# Reading a minibinder's interface with CheY

The surface this binder covers on chemotaxis protein CheY, from Listeria monocytogenes serovar 1/2a, is a strand edge flanked by helices and loops. It mixes hydrophobic side chains with polar and charged ones.

Target sequence: MLKLLIVDDAMFMRTMIKNIVKDSDFEVVAEAENGLEAVKKYDEVKPDIVTLDITMPEMDGLEALAQIMAKDPSAKVIMCSAMGQQGMVVDAIKKGAKDFIVKPFQADRVLEALEKAAK

Starting minibinder, 84 residues: QNRRELKRLAKKYAKLLKEKLEKDEDFSDLIDVKIKAEQIAEGLYDAEIKIYRPNDPGGIPFTVYGMFKVIEEFEDFMEFILAQ

Predicted starting complex, target first:
């Protein structure tokens, strides 16, 4: 089982990802609802992969991505955004994200991105 | 008809995004941009934007995944990316 950290300030979105991965090779080992919590839990849990929403209170996902990558350059992070926020794709690439998913989620695409990033 | 229009738009936007990225010095190593966009059900379309660079782990490109209900949403989807 590969360890997944889900980061999104919306519980509904975290539940959706948990349902998508339920019978997969990924186990949700932790959740975070903001960027500060994401950075802390990354260190505590050492997940194999992270799904990281961009727009969150406190610390946004791009800043969290930068902090995680600075601490662990091998981190495998998939960015997620709402429709209309995909203008941050270039910044996500520059900061070392593995992929970028725009909501709403399609289960097969989420699993594809997770499996791809875990390689 | 929507299939043909979507293919034309995918080719158009792949070219535009490639041109945009080629102007960014952080993408001086850019190989190509490819977009696959297709209708997967009635009123449901998806797109995959693949950005190829030589140092991609395992040769696997960075991919942007999106889903939309009408072709206009695909255009908006791409225009937000290009506006960066």
């Amino acid at each position: 089982m590969l360890k997944l950290l889900i980061v999104d300030d919306a519980m509904f979105m975290r539940t959706m990802i948990k349902n998508i991965v339920k019978d997969s090779d990924f186990e949700v080992v932790a959740e975070a609802e903001n960027g500060l919590e994401a950075v802390k839990k990354y260190d505590e849990v050492k997940p194999d992969i992270v799904t990281l929403d961009i727009t969150m209170p406190e610390m946004d996902g791009l800043e969290a991505l930068a902090q995680i990558m600075a601490k662990d350059p091998s981190a495998k992070v998939i960015m997620c955004s709402a429709m209309g926020q995909q203008g941050m794709v270039v910044d996500a690439i520059k900061k070392g994200a593995k992929d970028f998913i725009v909501k709403p989620f399609q289960a097969d695409r989420v699993l594809e991105a997770l499996e791809k990033a875990a390689k | 008809q929507n299939r043909r229009e979507l293919k034309r738009l995918a080719k158009k936007y792949a070219k535009l995004l490639k041109e945009k990225l080629e102007k960014d010095e952080d993408f001086s190593d850019l190989i190509d941009v490819k977009i696959k966009a297709e209708q997967i059900a009635e009123g449901l379309y998806d797109a995959e934007i693949k950005i190829y660079r030589p140092n991609d782990p395992g040769g696997i490109p960075f991919t942007v995944y999106g889903m939309f209900k009408v072709i206009e949403e695909f255009e908006d989807f791409m225009e937000f990316i290009l506006a960066q």

All structures and binding changes here are computed, and none is confirmed by experiment. Each round modifies the incumbent, the best design so far, and substitutions carry forward only where stated. Target residues are identified as such; all others are the binder's.

## The central strands and their neighbours

Problem 1. Suppose the starting design acquires D46E/P54E. Which way does binding move?

Solution. Probably nowhere; the prediction is about flat. On strand 2, the longer Glu46 keeps the salt bridge that Asp46 makes with target Arg109. Loop position 54 has no steady target contact before or after.

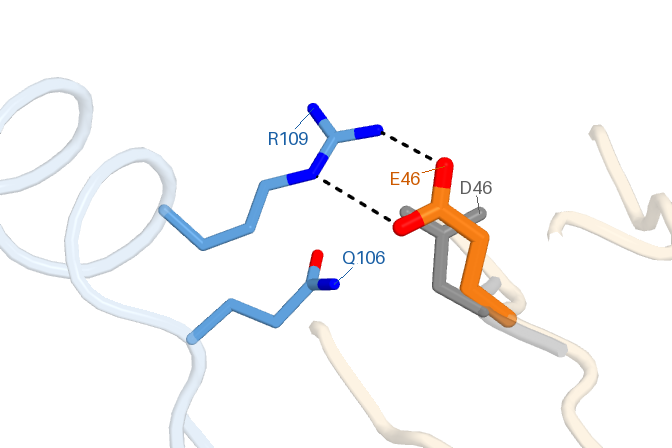
D46E near target Gln106 and Arg109, with the old side chain gray, the new one orange and target residues blue. Dashes in these pictures mark polar contacts in a single prediction; the text follows the consensus of the predictions, so the two can differ.

Problem 2. Quick question: does Y65E/I81T make the binder bind better?

Solution. No, predicted binding is far worse. Tyr65 on strand 3 lies against target Asp99, Ile101, Arg109, Glu112 and Ala113, while Ile81 on helix 2 meets target Gln86. The variant cannot be placed reliably, so blaming the lost ring is only an inference.

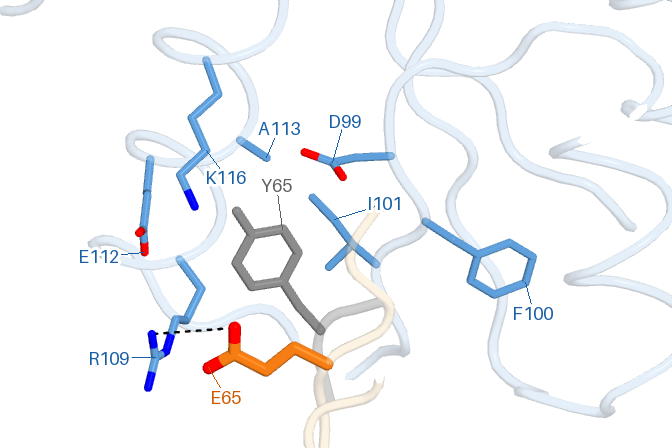
Y65E among target Asp99, Ile101, Arg109 and Glu112.

Problem 3. Is T63K/Y65L tolerated without loss of affinity?

Solution. No, modelled affinity falls sharply. Both strand 3 positions keep their backbone pairing with the target. Lys63 trades threonine's hydrogen bond to target Lys116 for a salt bridge with target Glu112, and Leu65 covers only target Ile101 and Arg109. Backbone pairing alone seems insufficient.

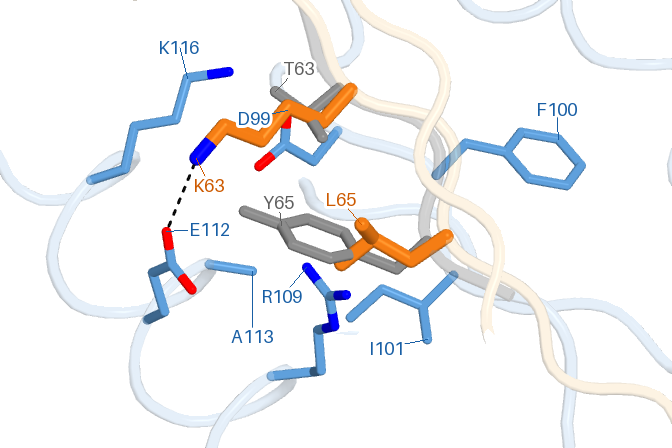
T63K/Y65L with target Ile101, Arg109, Glu112 and Lys116.

Problem 4. Would you expect I60Y/T63H to keep, gain or lose binding?

Solution. It is predicted to lose binding. Loop residue Ile60 rests on target Lys116 and Lys119, whereas Tyr60 finds no lasting partner. His63 adds contact with target Asp99 but gives up the hydrogen bond to target Lys116. Either loss could matter.

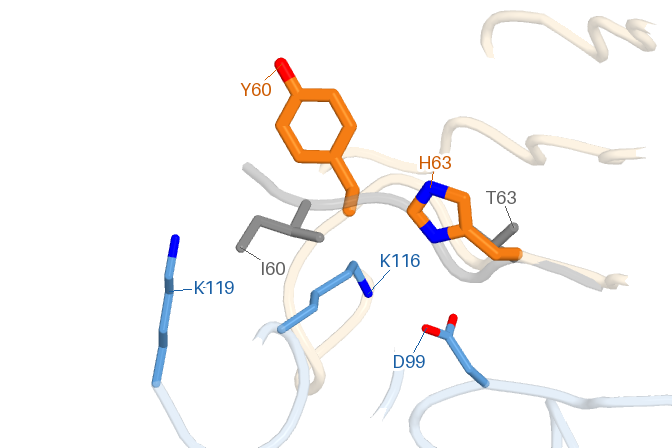
I60Y/T63H beside target Asp99, Lys116 and Lys119.

Problem 5. Does F68L/V70S improve recognition of the target?

Solution. Yes, predicted recognition improves, and this becomes the incumbent. On strand 3, Phe68 has no steady contact and Leu68 just grazes target Met83. Loop position 70 makes no lasting contact either way, so the contacts hardly explain the gain.

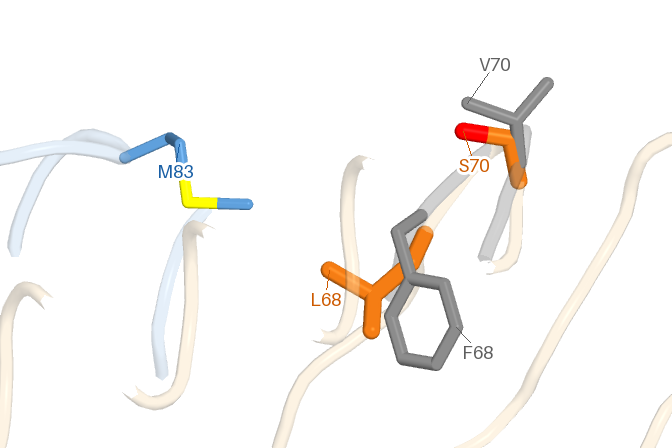
F68L/V70S with target Met83.

## Helix 2 and the sheet

Problem 6. If the incumbent acquires D46E/F80V, where does binding go?

Solution. Downward, by prediction. Glu46 still pairs with target Arg109. On helix 2, Phe80 covers target Gly84 and Gln86 and forms a backbone hydrogen bond with target Gly87, while the smaller valine reaches only target Gln86. Either substitution could be responsible.

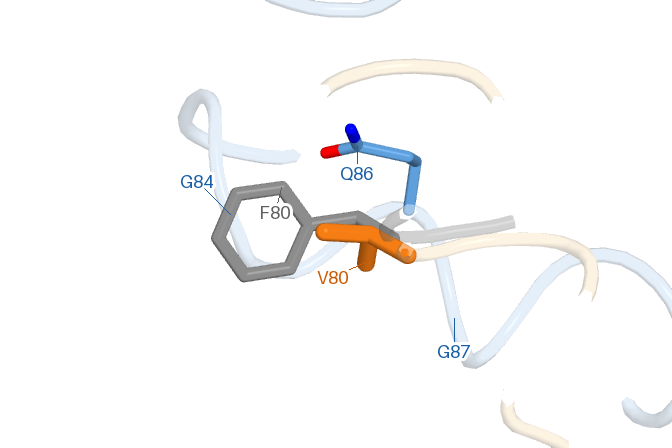
F80V beside target Gly84, Gln86 and Gly87.

Problem 7. Does D46E/M67I make the binder hold on better?

Solution. No, computed binding is far worse. Met67 on strand 3 spans target Pro104 and Gln106, but the shorter, branched isoleucine misses the proline. Glu46 keeps its salt bridge to target Arg109 while neighbouring Glu48 loses its own, so both packing and charge pairing may suffer.

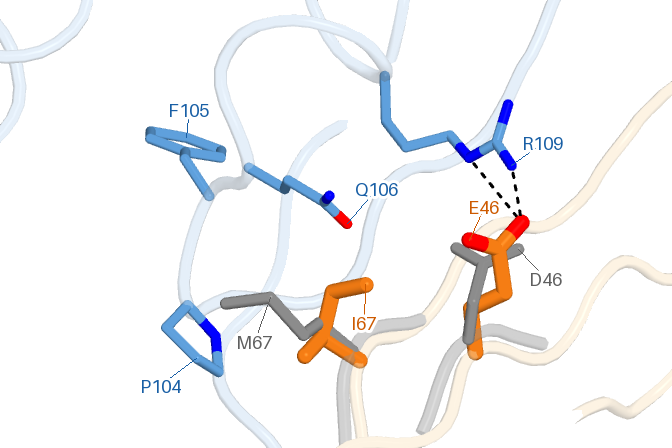
D46E/M67I with target Pro104, Gln106 and Arg109.

Problem 8. Can the incumbent take R53W/F62L without losing affinity?

Solution. No, the predicted loss is large. Loop residue Trp53 settles against target Ile93, which arginine only brushes. On strand 3, Phe62 touches target Ile93, Ala97, Lys98, Asp99 and Phe100, and leucine loses the alanine and phenylalanine. A flat ring may fill this site better.

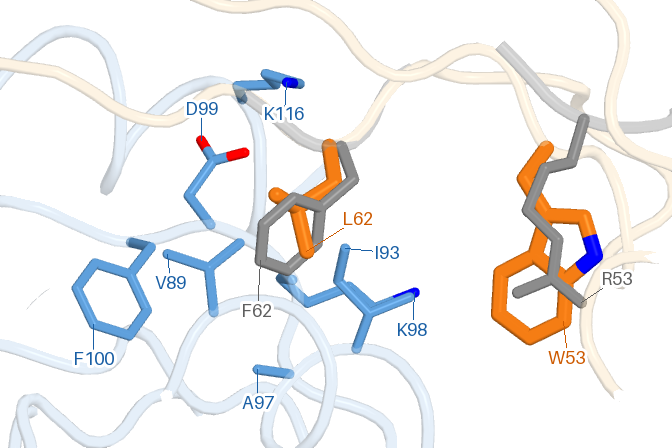
R53W/F62L among target Ile93, Ala97, Lys98 and Phe100.

Problem 9. Should I40N/F80S keep, gain or lose binding?

Solution. Expect a slight loss. On strand 1, Asn40 drops isoleucine's faint contact with target Gln106. Ser80 leaves target Gly84 but still meets target Gln86 and hydrogen-bonds to the backbone of target Gly87, perhaps softening the loss of the ring.

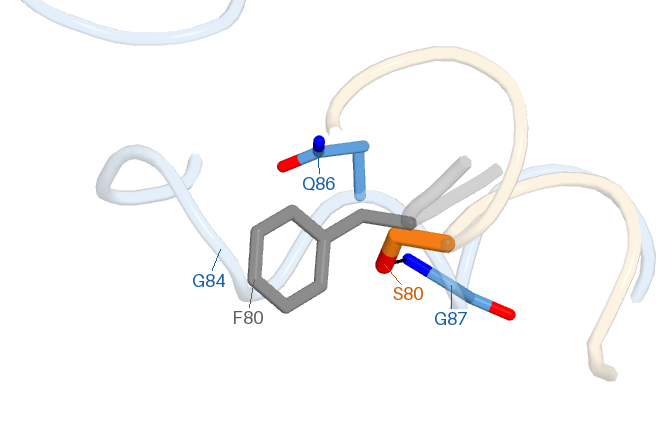
F80S near target Gly84, Gln86 and Gly87.

Problem 10. Does T63S/V64I confer better recognition?

Solution. No, modelled recognition worsens. Ser63 preserves threonine's hydrogen bonds, and Ile64, like valine, sits against target Val89 and Phe100, so local contacts offer no explanation. Helix 2 loses contacts with target Gln86, suggesting that small changes on strand 3 shift the fit elsewhere.

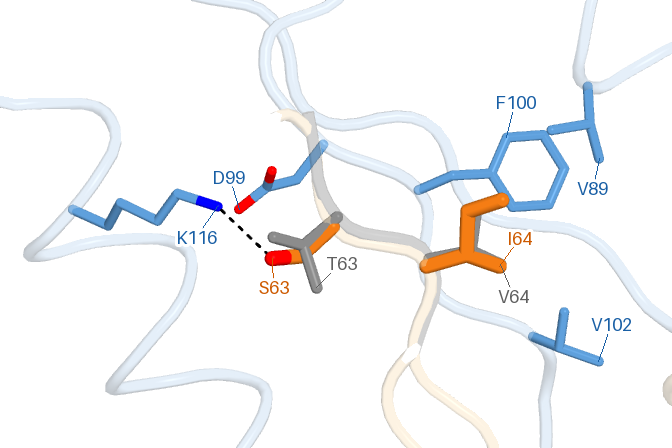
T63S/V64I with target Val89, Asp99, Phe100 and Lys116.

Problem 11. Imagine the incumbent with Y65R/F80E. In which direction does binding move?

Solution. Steeply downward, in the prediction. Arg65 forms a salt bridge with target Glu112, but abandons tyrosine's packing on target Asp99, Ile101 and Ala113. It also brings positive charge near target Arg109 and Lys116, a plausible penalty. Glu80 still covers target Gly84 and Gln86, without the backbone bond to target Gly87.

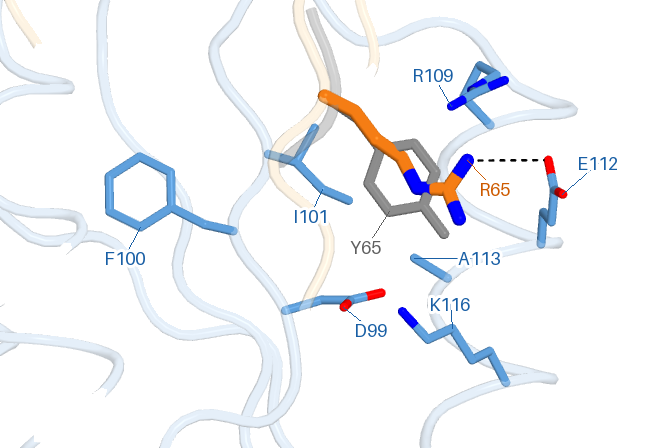
Y65R among target Ile101, Arg109, Glu112 and Lys116.

Problem 12. Briefly, does D46E/F80E strengthen binding?

Solution. No, predicted binding is much weaker. Glu46 retains target Arg109 but approaches the like charge of target Asp108, which may repel it. Glu80 lies against target Gly84, Gln86 and Gly87, again without the backbone bond.

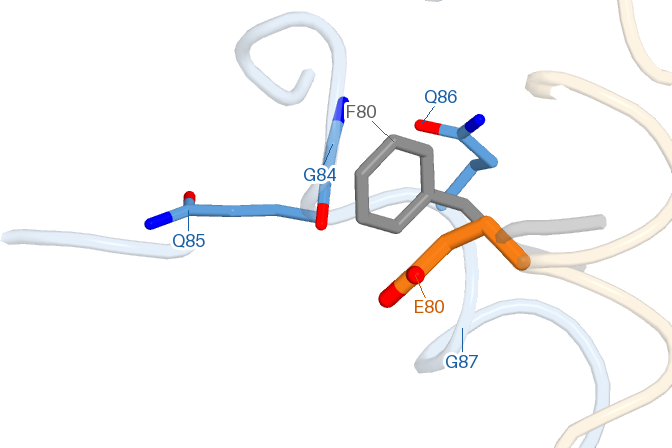
F80E beside target Gly84, Gln85, Gln86 and Gly87.

Problem 13. Is affinity preserved with F62H/G66V?

Solution. Yes, computed affinity is about unchanged. His62 covers less than phenylalanine but keeps target Ile93 and Lys98, adding hydrogen bonds to the backbone of target Ala97 and Lys98. Further along strand 3, Val66 rests on target Val102, which glycine scarcely reaches. Gains and losses may cancel.

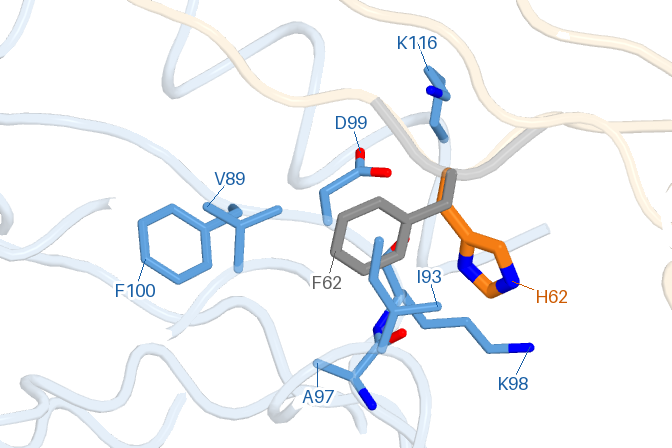
F62H with target Ile93, Ala97, Lys98 and Phe100.

## The loops and the rim

Problem 14. What would you expect of S28E/D46E: binding kept, gained or lost?

Solution. Lost, according to the prediction. Loop position 28 has no stable target contact with either side chain. Glu46 holds target Arg109, but Glu48 loses its bridge there and Tyr65 loses some packing, so the cost may be indirect.

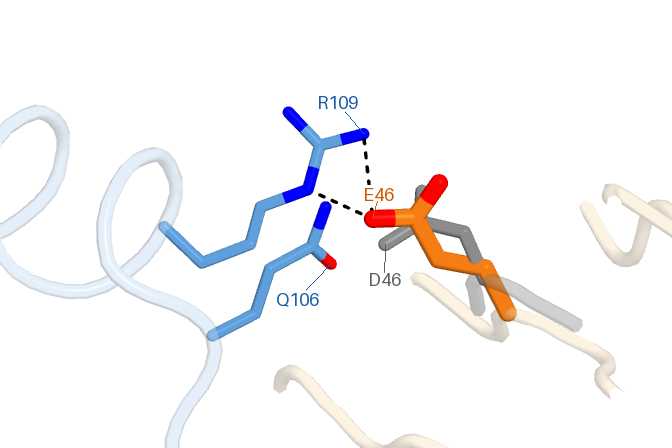
D46E beside target Gln106 and Arg109.

Problem 15. Does I60E/F80E improve recognition?

Solution. Yes, predicted recognition improves slightly, and both substitutions carry forward. Glu60 leaves target Lys119 but stays against target Lys116, where negative charge may help, although no salt bridge appears. Glu80 exchanges the backbone bond to target Gly87 for packing. The large losses in rounds 11 and 12 therefore probably depend on the substitutions accompanying F80E.

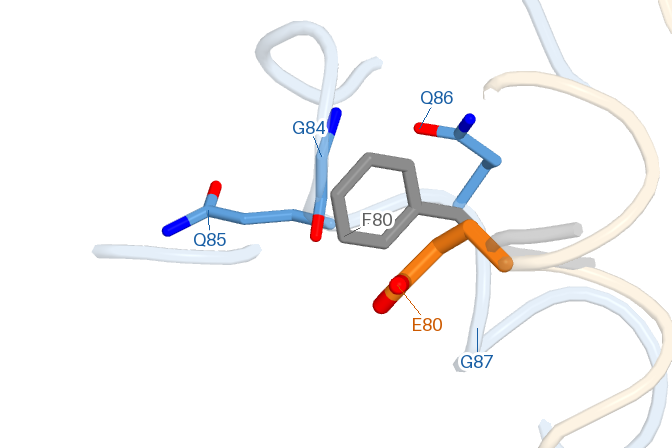
F80E with target Gly84, Gln86 and Gly87.

Problem 16. Give the incumbent G66A/E80V. Which way does binding shift?

Solution. Slightly upward, as computed, making this the incumbent. Alanine's methyl group firms up glycine's marginal contact with target Val102. Val80 removes a charge and leaves target Gly84 and Gly87, keeping target Gln86. The credit cannot be divided.

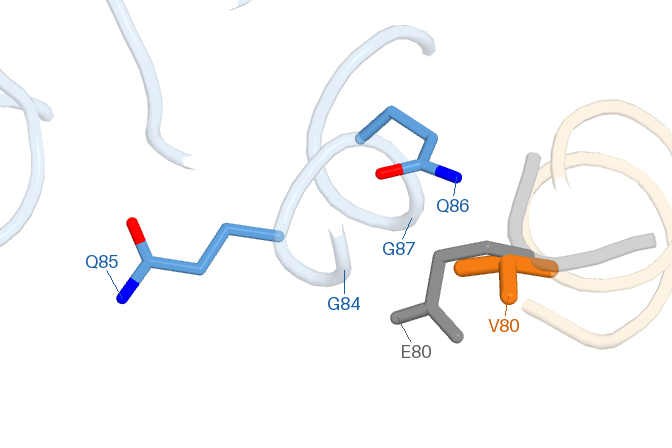
E80V near target Gly84, Gln86 and Gly87.

Problem 17. Does S28T/D46E make for tighter binding?

Solution. No, predicted binding is worse. Thr28, like serine, has no steady partner, and Glu46 still bridges to target Arg109. These contacts leave the loss unexplained, but D46E keeps recurring in losses, which suggests that the shorter aspartate fits better despite the neutral first round.

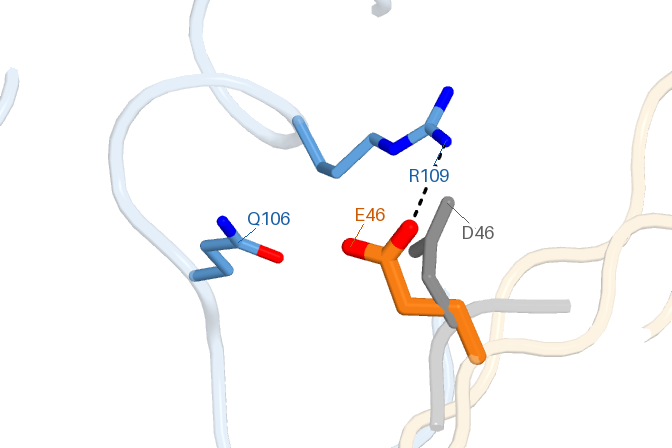
D46E with target Gln106 and Arg109.

Problem 18. Is A10G/D76N tolerated with affinity intact?

Solution. Yes, modelled affinity stays about level. Position 10 on helix 1 has no steady target contact, and position 76 on helix 2 only skims target Gln86, charged or neutral. Little seems to be at stake.

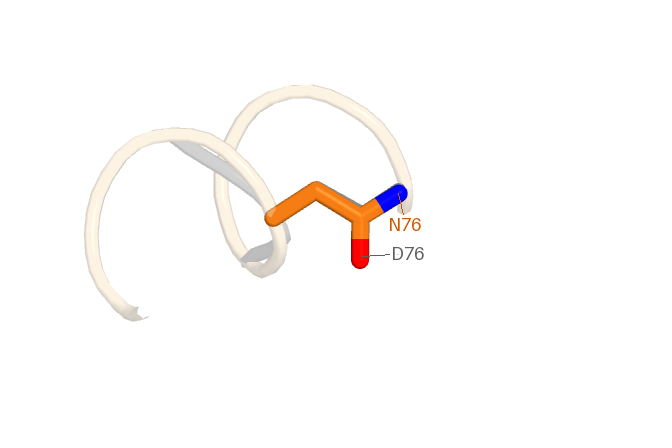
D76N, with no target residue close enough to be drawn.

Problem 19. Is E60H/A66G likely to keep, gain or lose binding?

Solution. It is expected to keep it, and the incumbent stands. His60 rests on target Lys116 as glutamate does, while Gly66 slips back to faint contact with target Val102. Neither the charge nor the methyl group appears essential.

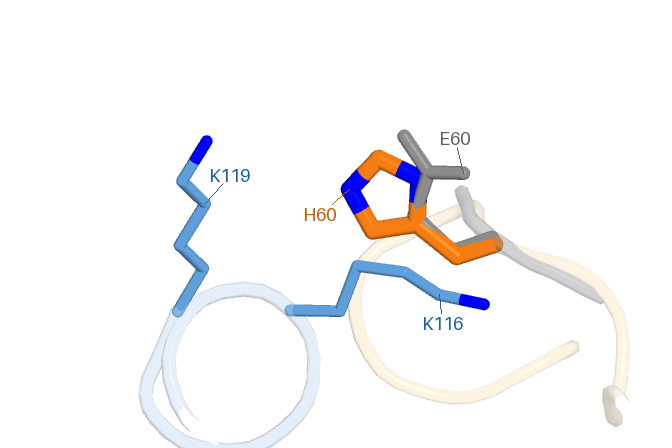
E60H beside target Lys116 and Lys119.

## The whole interface

The best design comes from round 16 and carries I60E/G66A/F68L/V70S/F80V. It is predicted to bind far better than the start, with a confidently modelled interface.

Final sequence: QNRRELKRLAKKYAKLLKEKLEKDEDFSDLIDVKIKAEQIAEGLYDAEIKIYRPNDPGGEPFTVYAMLKSIEEFEDFMEVILAQ

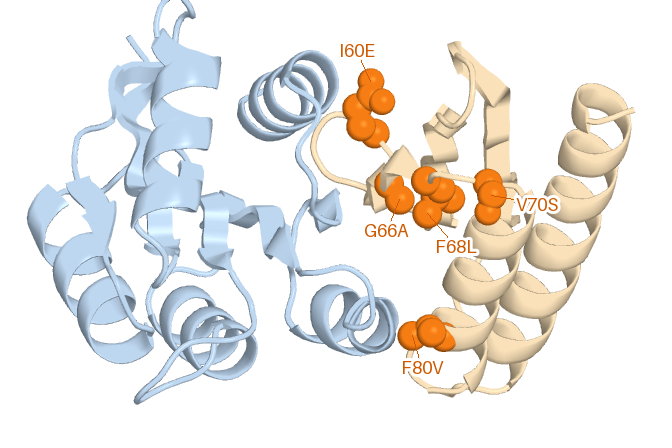
The final complex, with the target pale blue, the binder pale orange and side chains that differ from the start as orange spheres.

What does this target want? The predictions favor a strand whose backbone pairs with target Phe100 and Val102 through Thr63 and Tyr65. Along it they favor a ring at 62, threonine at 63, a compact valine at 64, a broad tyrosine at 65 and a flexible methionine at 67. Leu68 and Ser70 help as a pair. Because every round combines substitutions, each single-position preference is an inference.

Around that strand, the favored design pairs Asp46 and Glu48 with target Arg109. Asp24 and Asp26 bridge to target Lys94, Phe27 covers target Val90 and Ile93, and Phe77 meets target Met83, Gln86 and Val102, although no round varies these four binder residues. Positions 60, 66 and 80 accept varied side chains.

The predictions argue against lengthening Asp46, putting leucine at 62, replacing Tyr65 with a charged or smaller residue, and assuming that conservative changes at 63, 64 or 67 come free.